User: The target is a DUF2147 domain-containing protein from Hyphomicrobiales.

Target sequence: MRNMIIRALLMMFICASSGAQAQDAVAAMSGSWARGDGIARVRIAPCGAQVCAINTWIKGGVTDEKVGDRLVMDVKPKSASLLSGTAYDPQRKLSFNIDITVAANTLRTQGCVIGRILCKDMSWSRIR

Starting nanobody, numbered sequentially along the chain: EVQLVESGGGLVQAGGSLRLSCVASGISSSPILMAWYRQPPGNERDWVATIVIIITNYADSVKGRFTVSRDNAKNTLYLQMNSLEPEDTATYYCWDLFDHIWGQGTLVTVSS

Folding the sequences together gives this model.
């Protein structure tokens, strides 16, 4: 009977580590990323209590985005690899919902306006 | 695929007004997320206004003078420009943010 109590405490410690992995999702999405359409590269980093993506490169001939444009995200981990929340584009004064799925070298983002009626999906590759 | 065609540009004296139109055509997903941009001579293209359904936002330089409206029956986006200034001289473009489609542009010249 006493050995069962020790095993239950060890399982509680194993389960507690899941919260730390969920908090690491913001750190995992930080860094430099290339957008899958080949038009933009960004740096993602914390900016105060939020997360910012800043355009670091824009393909020549593109007129709707500029280097230095930023996206301000208020996102929270929903799992070890999923963040969800809102994003604000100050260049166009546009707010939208955003979901971000993070892997070591890949992001997948879904941005939606009007709740989830109008959505756009994008993949991103980490830049070394 | 949506095609966008702007019209209504021209020469106007300072203090005057113009209304620009942007007609959307083609197989529609409704162009719910639209914007107006302008490109002054020799400069980059600048954001003017955004509309999401009925919610509008404006660049500070045009707020109070410009108004965006939409006629869904005609698939037409409007830009009403009042109290025009020489600094408003530009080629004006409508933009479908969702489909990444530009119109051809319409030139507005504001003379002093």
């Amino acid at each position: 009977m006493r050995n069962m109590i020790i095993r239950a405490l060890l399982m509680m410690f194993i389960c507690a580590s899941s919260g730390a992995q969920a908090q690491d999702a913001v750190a995992a999405m930080s860094g430099s990323w290339a957008r899958g359409d080949g038009i933009a590269r960004v740096r993602i980093a914390p900016c105060g209590a939020q997360v910012c993506a800043i355009n670091t490169w824009i393909k020549g001939g593109v007129t709707d985005e500029k280097v230095g444009d930023r996206l301000v995200m208020d996102v929270k981990p929903k799992s070890a690899s999923l963040l969800s929340g809102t994003a604000y584009d100050p260049q166009r004064k546009l707010s939208f919902n955003i979901d971000i799925t993070v892997a070591a070298n890949t992001l997948r983002t879904q941005g939606c306006v009007i709740g989830r009626i109008l959505c756009k999906d994008m993949s991103w590759s980490r830049i070394r | 695929e949506v095609q966008l065609v702007e019209s209504g540009g021209g020469l106007v004296q300072a203090g005057g007004s113009l209304r620009l139109s942007c007609v959307a055509s083609g197989i529609s997903s409704s162009p719910i997320l639209m914007a107006w941009y302008r490109q002054p001579p020799g400069n980059e293209r600048d954001w003017v206004a955004t509309i999401v359904i009925i919610i509008t936002n404006y660049a500070d330089s045009v707020k109070g003078r410009f108004t965006v409206s939409r006629d869904n029956a005609k698939n037409t986006l409007y830009l009403q420009m009042n109290s025009l200034e020489p600094e408003d001289t530009a080629t004006y473009y409508c933009w479908d943010l969702f489909d990444h489609i530009w119109g051809q542009g319409t030139l507005v010249t504001v003379s002093s």

Reply: Every structure and outcome here is a computed prediction, unconfirmed by experiment.

User: The binder's F98, in CDR3, rests against target L118, C119 and K120, and its backbone hydrogen-bonds to K120. Is predicted binding up, down or flat after F98L?

Reply: Down. The mutant has no reliable pose, so its contacts cannot tell us why. The starting design remains the baseline.

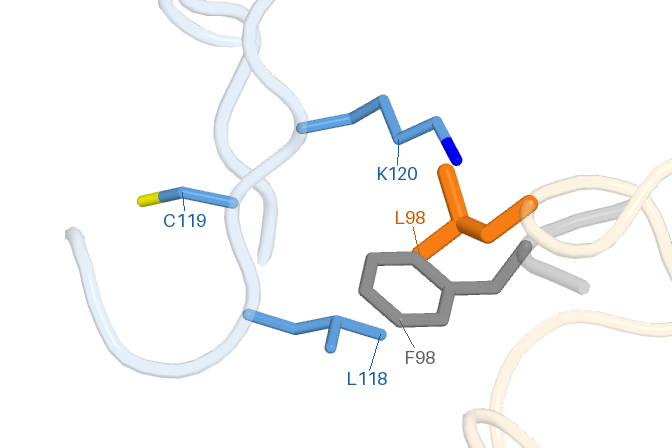
F98L beside target L118, C119 and K120, with the old side chain gray, the new one orange and target residues blue. Only one of the repeated predictions is pictured each time, with dashes for its possible hydrogen bonds; the discussion ignores those that don't recur across predictions.

User: If we introduce F98Y at that same contact, should we expect the binder to improve?

Reply: No, expect no meaningful change. Tyrosine keeps only the packing against target L118, which suggests that a ring there can suffice. F98 stays.

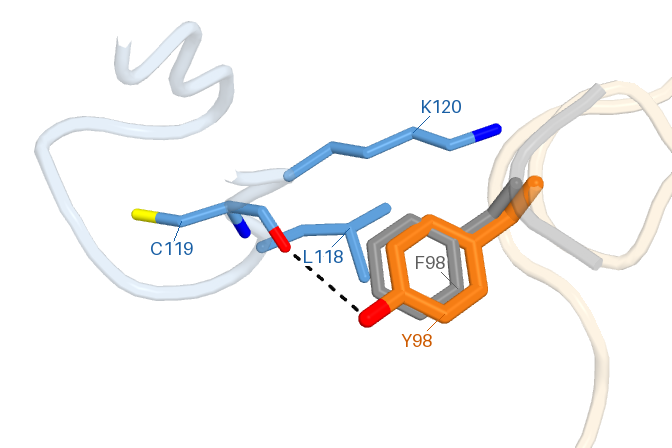
F98Y beside target L118, C119 and K120.

User: In CDR2, N57 lies against target K93 and hydrogen-bonds to its backbone. Would N57F hurt?

Reply: Yes, it's predicted to hurt badly. No dependable pose emerges, but phenylalanine lacks the amide needed for that hydrogen bond, and its ring may be too bulky.

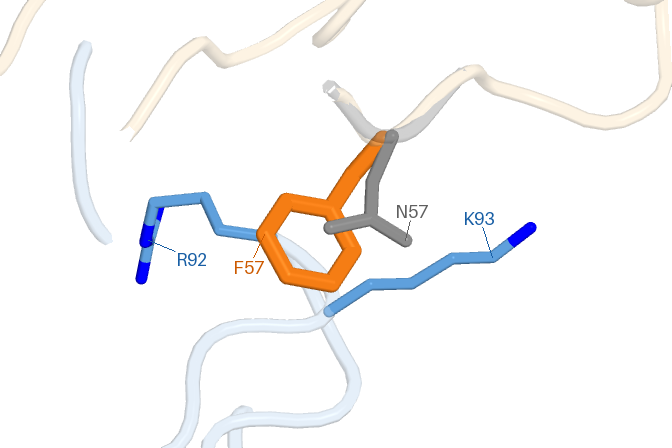
N57F laid onto the earlier design's pose, near target R92 and K93.

User: CDR2's I53 touches target I114, and CDR3's L97 grazes target R92 and L94. What's the verdict on I53L and L97M together with F98L?

Reply: Neutral, with predicted binding about the same. L53 and M97 keep their predecessors' contacts, while L98 retains target L118 and the hydrogen bond to K120. Binder E44 stops packing against target K66. The other mutations may offset F98L, though the contacts don't show how.

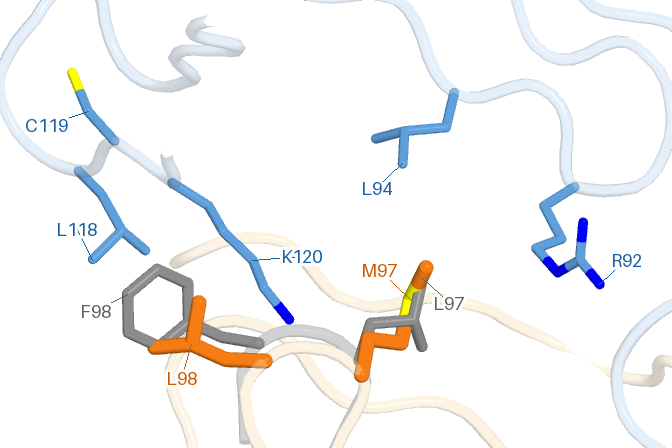
F98L and L97M among target R92, L94, L118, C119 and K120.

User: CDR1's I32 sits against target I114 and L118. Up, down or flat after combining I32L, I53V and F98V?

Reply: Down, by prediction, and the pose is uncertain. All three positions face the target's hydrophobic stretch, where shorter valines might fit less closely, but no single mutation can be blamed.

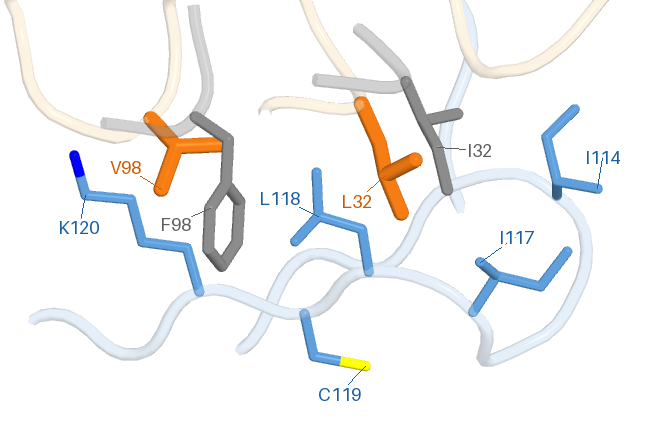
F98V and I32L near target I114, I117, L118, C119 and K120.

User: If we only shorten that isoleucine, with I32V, should we expect improvement?

Reply: No, expect little difference. Valine keeps target L118 and loses I114, so the latter contact seems dispensable here. The baseline is still the starting design.

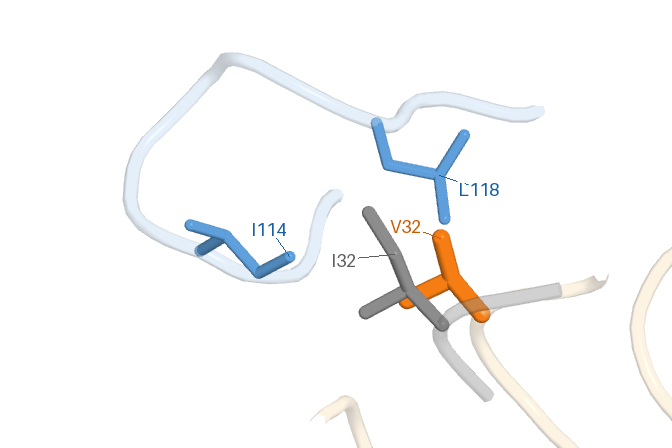
I32V beside target I114 and L118.

User: H100 in CDR3 only brushes target D64 and K120. Would H100R hurt?

Reply: No, it's predicted to help a great deal. Arginine forms salt bridges with target D64 and E65 and packs against I39, while binder W102 gains packing and a hydrogen bond with target T63. Reaching this acidic loop with a long, positive side chain apparently outweighs the like charge of target R35 nearby. This mutant becomes the baseline.

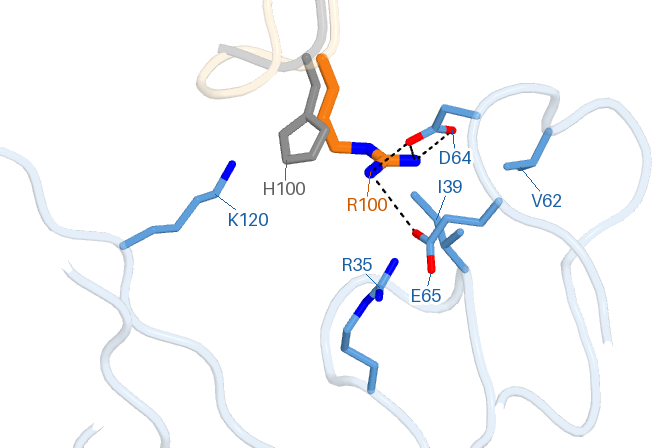
H100R among target R35, I39, V62, D64, E65 and K120.

User: CDR1's L33 now leans on target L118. What's the verdict on L33W?

Reply: Unfavourable, with much weaker predicted binding. The mutant cannot be placed with confidence, so the cause is unclear, though the large ring may be hard to accommodate in this particular sequence.

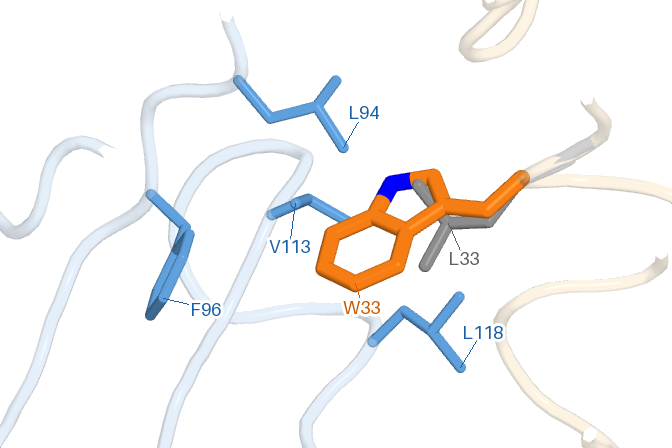
L33W near target L94, F96, V113 and L118.

User: In CDR2, V52 touches target V113, and Y58's backbone hydrogen-bonds to target K93. Up, down or flat after V52M and Y58F along with L33D?

Reply: Sharply down in the prediction, with no trustworthy pose. Placing a charged aspartate beside hydrophobic target L118 could be costly, but the other mutations may contribute too.

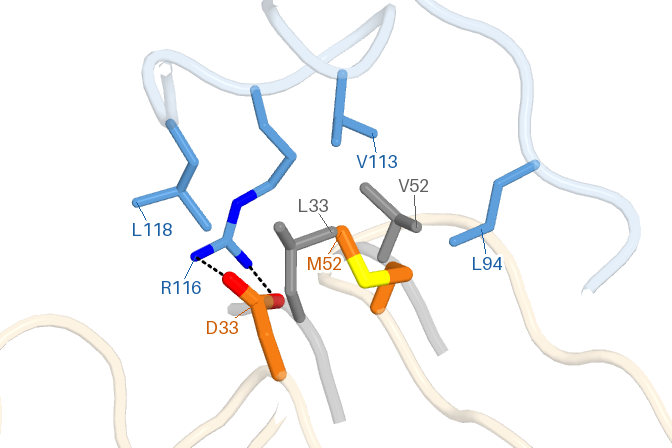
V52M and L33D near target L94, V113, R116 and L118.

User: CDR1's S30 has no stable target contact, binder L33 meets target L118, and binder L97 skims target R92 and L94. Should we expect improvement from S30N, L33W and L97E together?

Reply: Yes, improvement is expected, and all three enter the baseline. W33 spreads across target L94, V113, L118 and K120, E97 forms a salt bridge with K120, and N30 still has no lasting contact. Binder R45 gains a backbone hydrogen bond to target K66, while binder E44 loses its salt bridge there. Target K93 loses packing from binder N57 and the hydrogen bond from binder Y58.

Since L33W alone fares badly, its companions evidently matter. E97 may hold target K120 in a way that suits the ring, but no mutant separates its effect from that of N30.

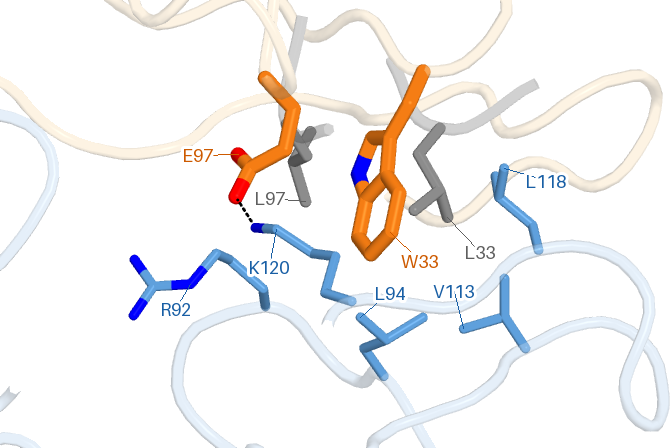
L33W and L97E among target R92, L94, V113, L118 and K120.

User: Binder R100 now touches target I39 and pairs with D64, close to R35. Would R100E hurt?

Reply: Yes, it's predicted to hurt severely. Glutamate merely grazes target K120. Binder W95 also loses its packing against target D64, and at target K66 the binder trades R45's hydrogen bond for E44's salt bridge. The target's acidic loop probably repels the reversed charge.

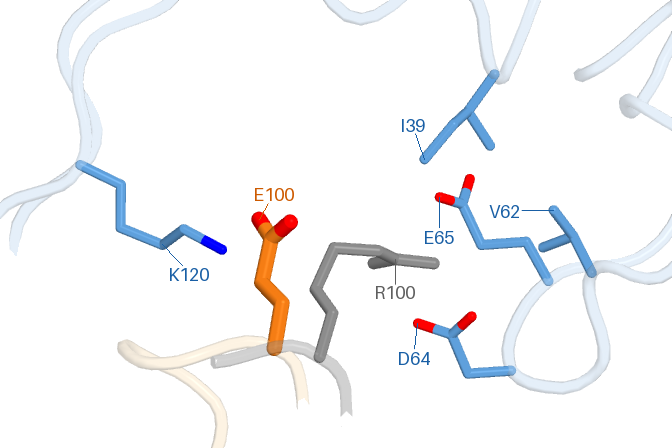
R100E near target I39, V62, D64, E65 and K120.

User: CDR2's I55 rests on target I114, binder Y58 brushes target K93, and binder F98 covers target L118 and K120. What's the verdict on I55P, Y58H and F98R?

Reply: Strongly unfavourable for predicted binding. P55 and R98 make no sustained contact, while H58 still brushes target K93 and binder N57 regains packing there. Arginine likely suits a leucine and lysine surface poorly, and proline may distort CDR2, but their effects can't be separated.

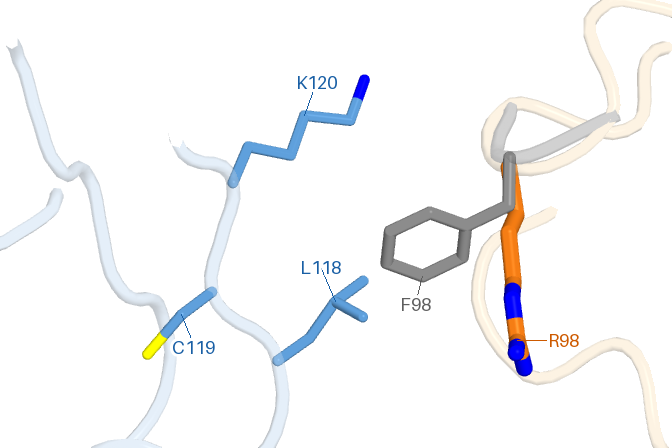
F98R beside target L118, C119 and K120.

User: W95 in CDR3 lies against target D64. Up, down or flat after W95H?

Reply: Predicted binding goes down. Histidine still touches D64, but binder Y37 no longer does. Binder W33 loses target K120, and binder E97 switches its salt bridge from K120 to target R92. Binder E44 regains its salt bridge and F98 its backbone hydrogen bond, without making up the difference. The larger tryptophan may help keep its neighbours in position.

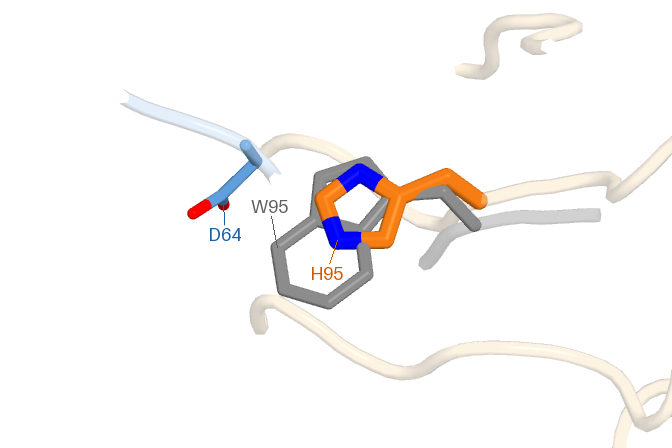
W95H beside target D64.

User: If we introduce I55A, trimming a side chain that meets target I114, should the binder improve?

Reply: No, expect about the same result. Alanine has no persistent contact, suggesting that this packing contributes little. The baseline keeps I55.

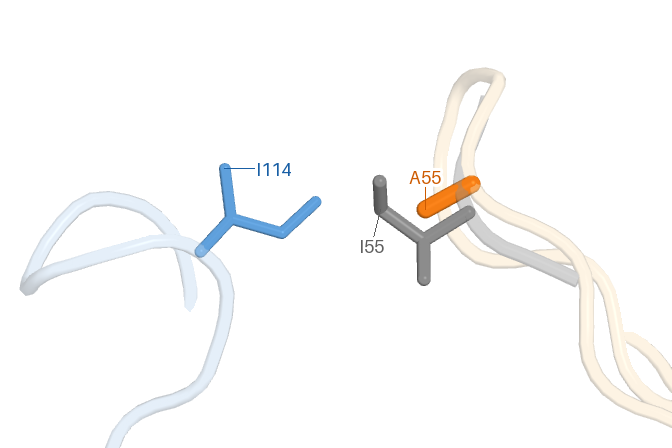
I55A beside target I114.

User: Binder Y58 grazes target K93, F98 meets the target's L118 and K120, and R100 reaches its I39 and D64. Would Y58F, F98Y and R100Q together hurt?

Reply: Yes, a large loss is predicted. F58 still grazes K93, and Y98 keeps the packing and adds a hydrogen bond to the backbone of target C119. Q100 only skims target I39 and K120. Losing the D64 salt bridge is the likeliest cause, consistent with R100E, although this mutant doesn't isolate it.

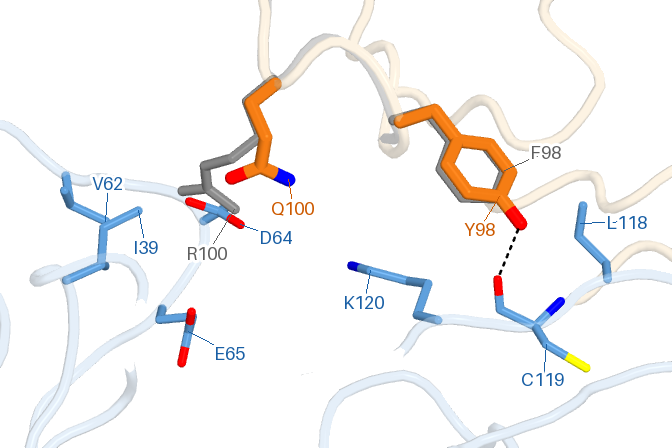
F98Y and R100Q among target I39, D64, E65, L118, C119 and K120.

User: Binder I32 currently packs against target L118. What's the verdict on I32L alone?

Reply: Favourable: predicted binding improves, making this the baseline. Leucine itself hardly touches L118, but binder V52 gains packing against target V113. The benefit may be indirect, with the different branching letting nearby loops settle against the target.

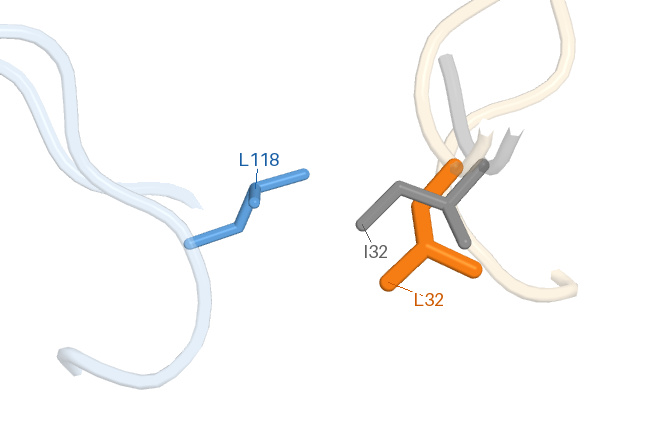
I32L beside target L118.

User: Binder W33 now contacts target L94, L118 and K120. Up, down or flat after W33L?

Reply: Down, according to the prediction. Leucine only grazes L118, and although binder L32 now packs there, it doesn't compensate. In this baseline, tryptophan's broad ring appears to span a surface that leucine cannot, so W33 stays.

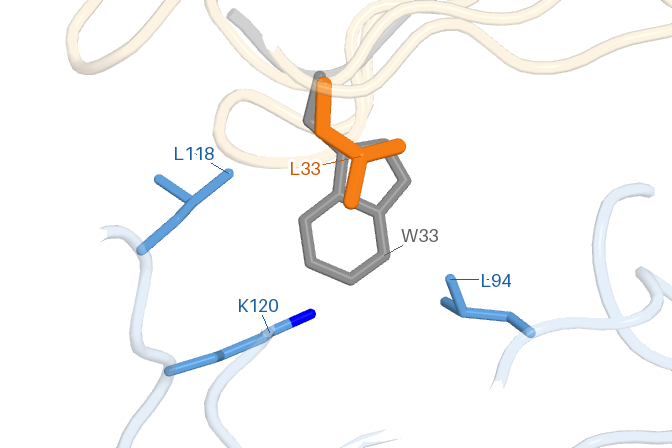
W33L beside target L94, L118 and K120.

User: Binder I55 still touches target I114. With L32 in place, should we expect I55A to help?

Reply: No, expect no real change. Alanine scarcely reaches I114, binder W33 and F98 lose target L118, and binder V52 loses target V113. The contacts don't explain why these losses cost so little. The baseline is unchanged.

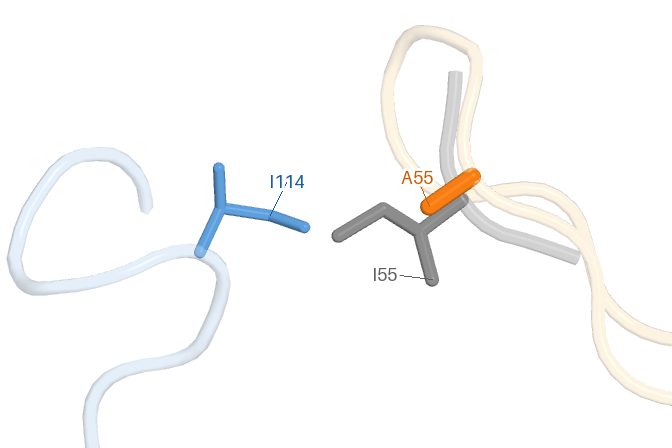
I55A next to target I114.

User: Which design is best overall?

Reply: The one carrying S30N, I32L, L33W, L97E and H100R. It is predicted to bind far better than the start, with a confidently modelled interface.

Its sequence: EVQLVESGGGLVQAGGSLRLSCVASGISSNPLWMAWYRQPPGNERDWVATIVIIITNYADSVKGRFTVSRDNAKNTLYLQMNSLEPEDTATYYCWDEFDRIWGQGTLVTVSS

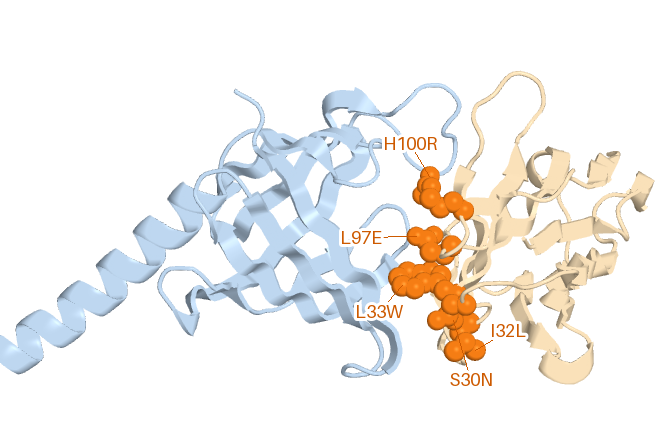
The whole final complex, with the target pale blue, the binder pale orange and side chains that differ from the start as orange spheres.

User: What does this target want from a binder?

Reply: The predictions most clearly favour a long, positive side chain at binder position 100, where arginine pairs with target D64. They also favour large rings: W95 against D64, phenylalanine or tyrosine at 98 against target L118, and W33 across target L94, L118 and K120. W33 is favoured only in designs that also carry N30 and E97, the latter pairing with K120. Leucine is preferred at 32 in that setting.

The binder's framework carries much of the remaining modelled interface. Y37 and W47 meet target R92, R45 and W102 meet target T63, and the acidic D46 and D60 pair with target K66 and K93, although none of these binder positions is varied. In CDR2, the small, polar N57 suits the backbone of target K93, while position 55 tolerates alanine.

The predictions argue against glutamate at 100, phenylalanine at 57, histidine at 95 and leucine alone at 98. With less certainty, because they appear only in combinations, they also disfavour glutamine at 100, aspartate at 33, and valine or arginine at 98.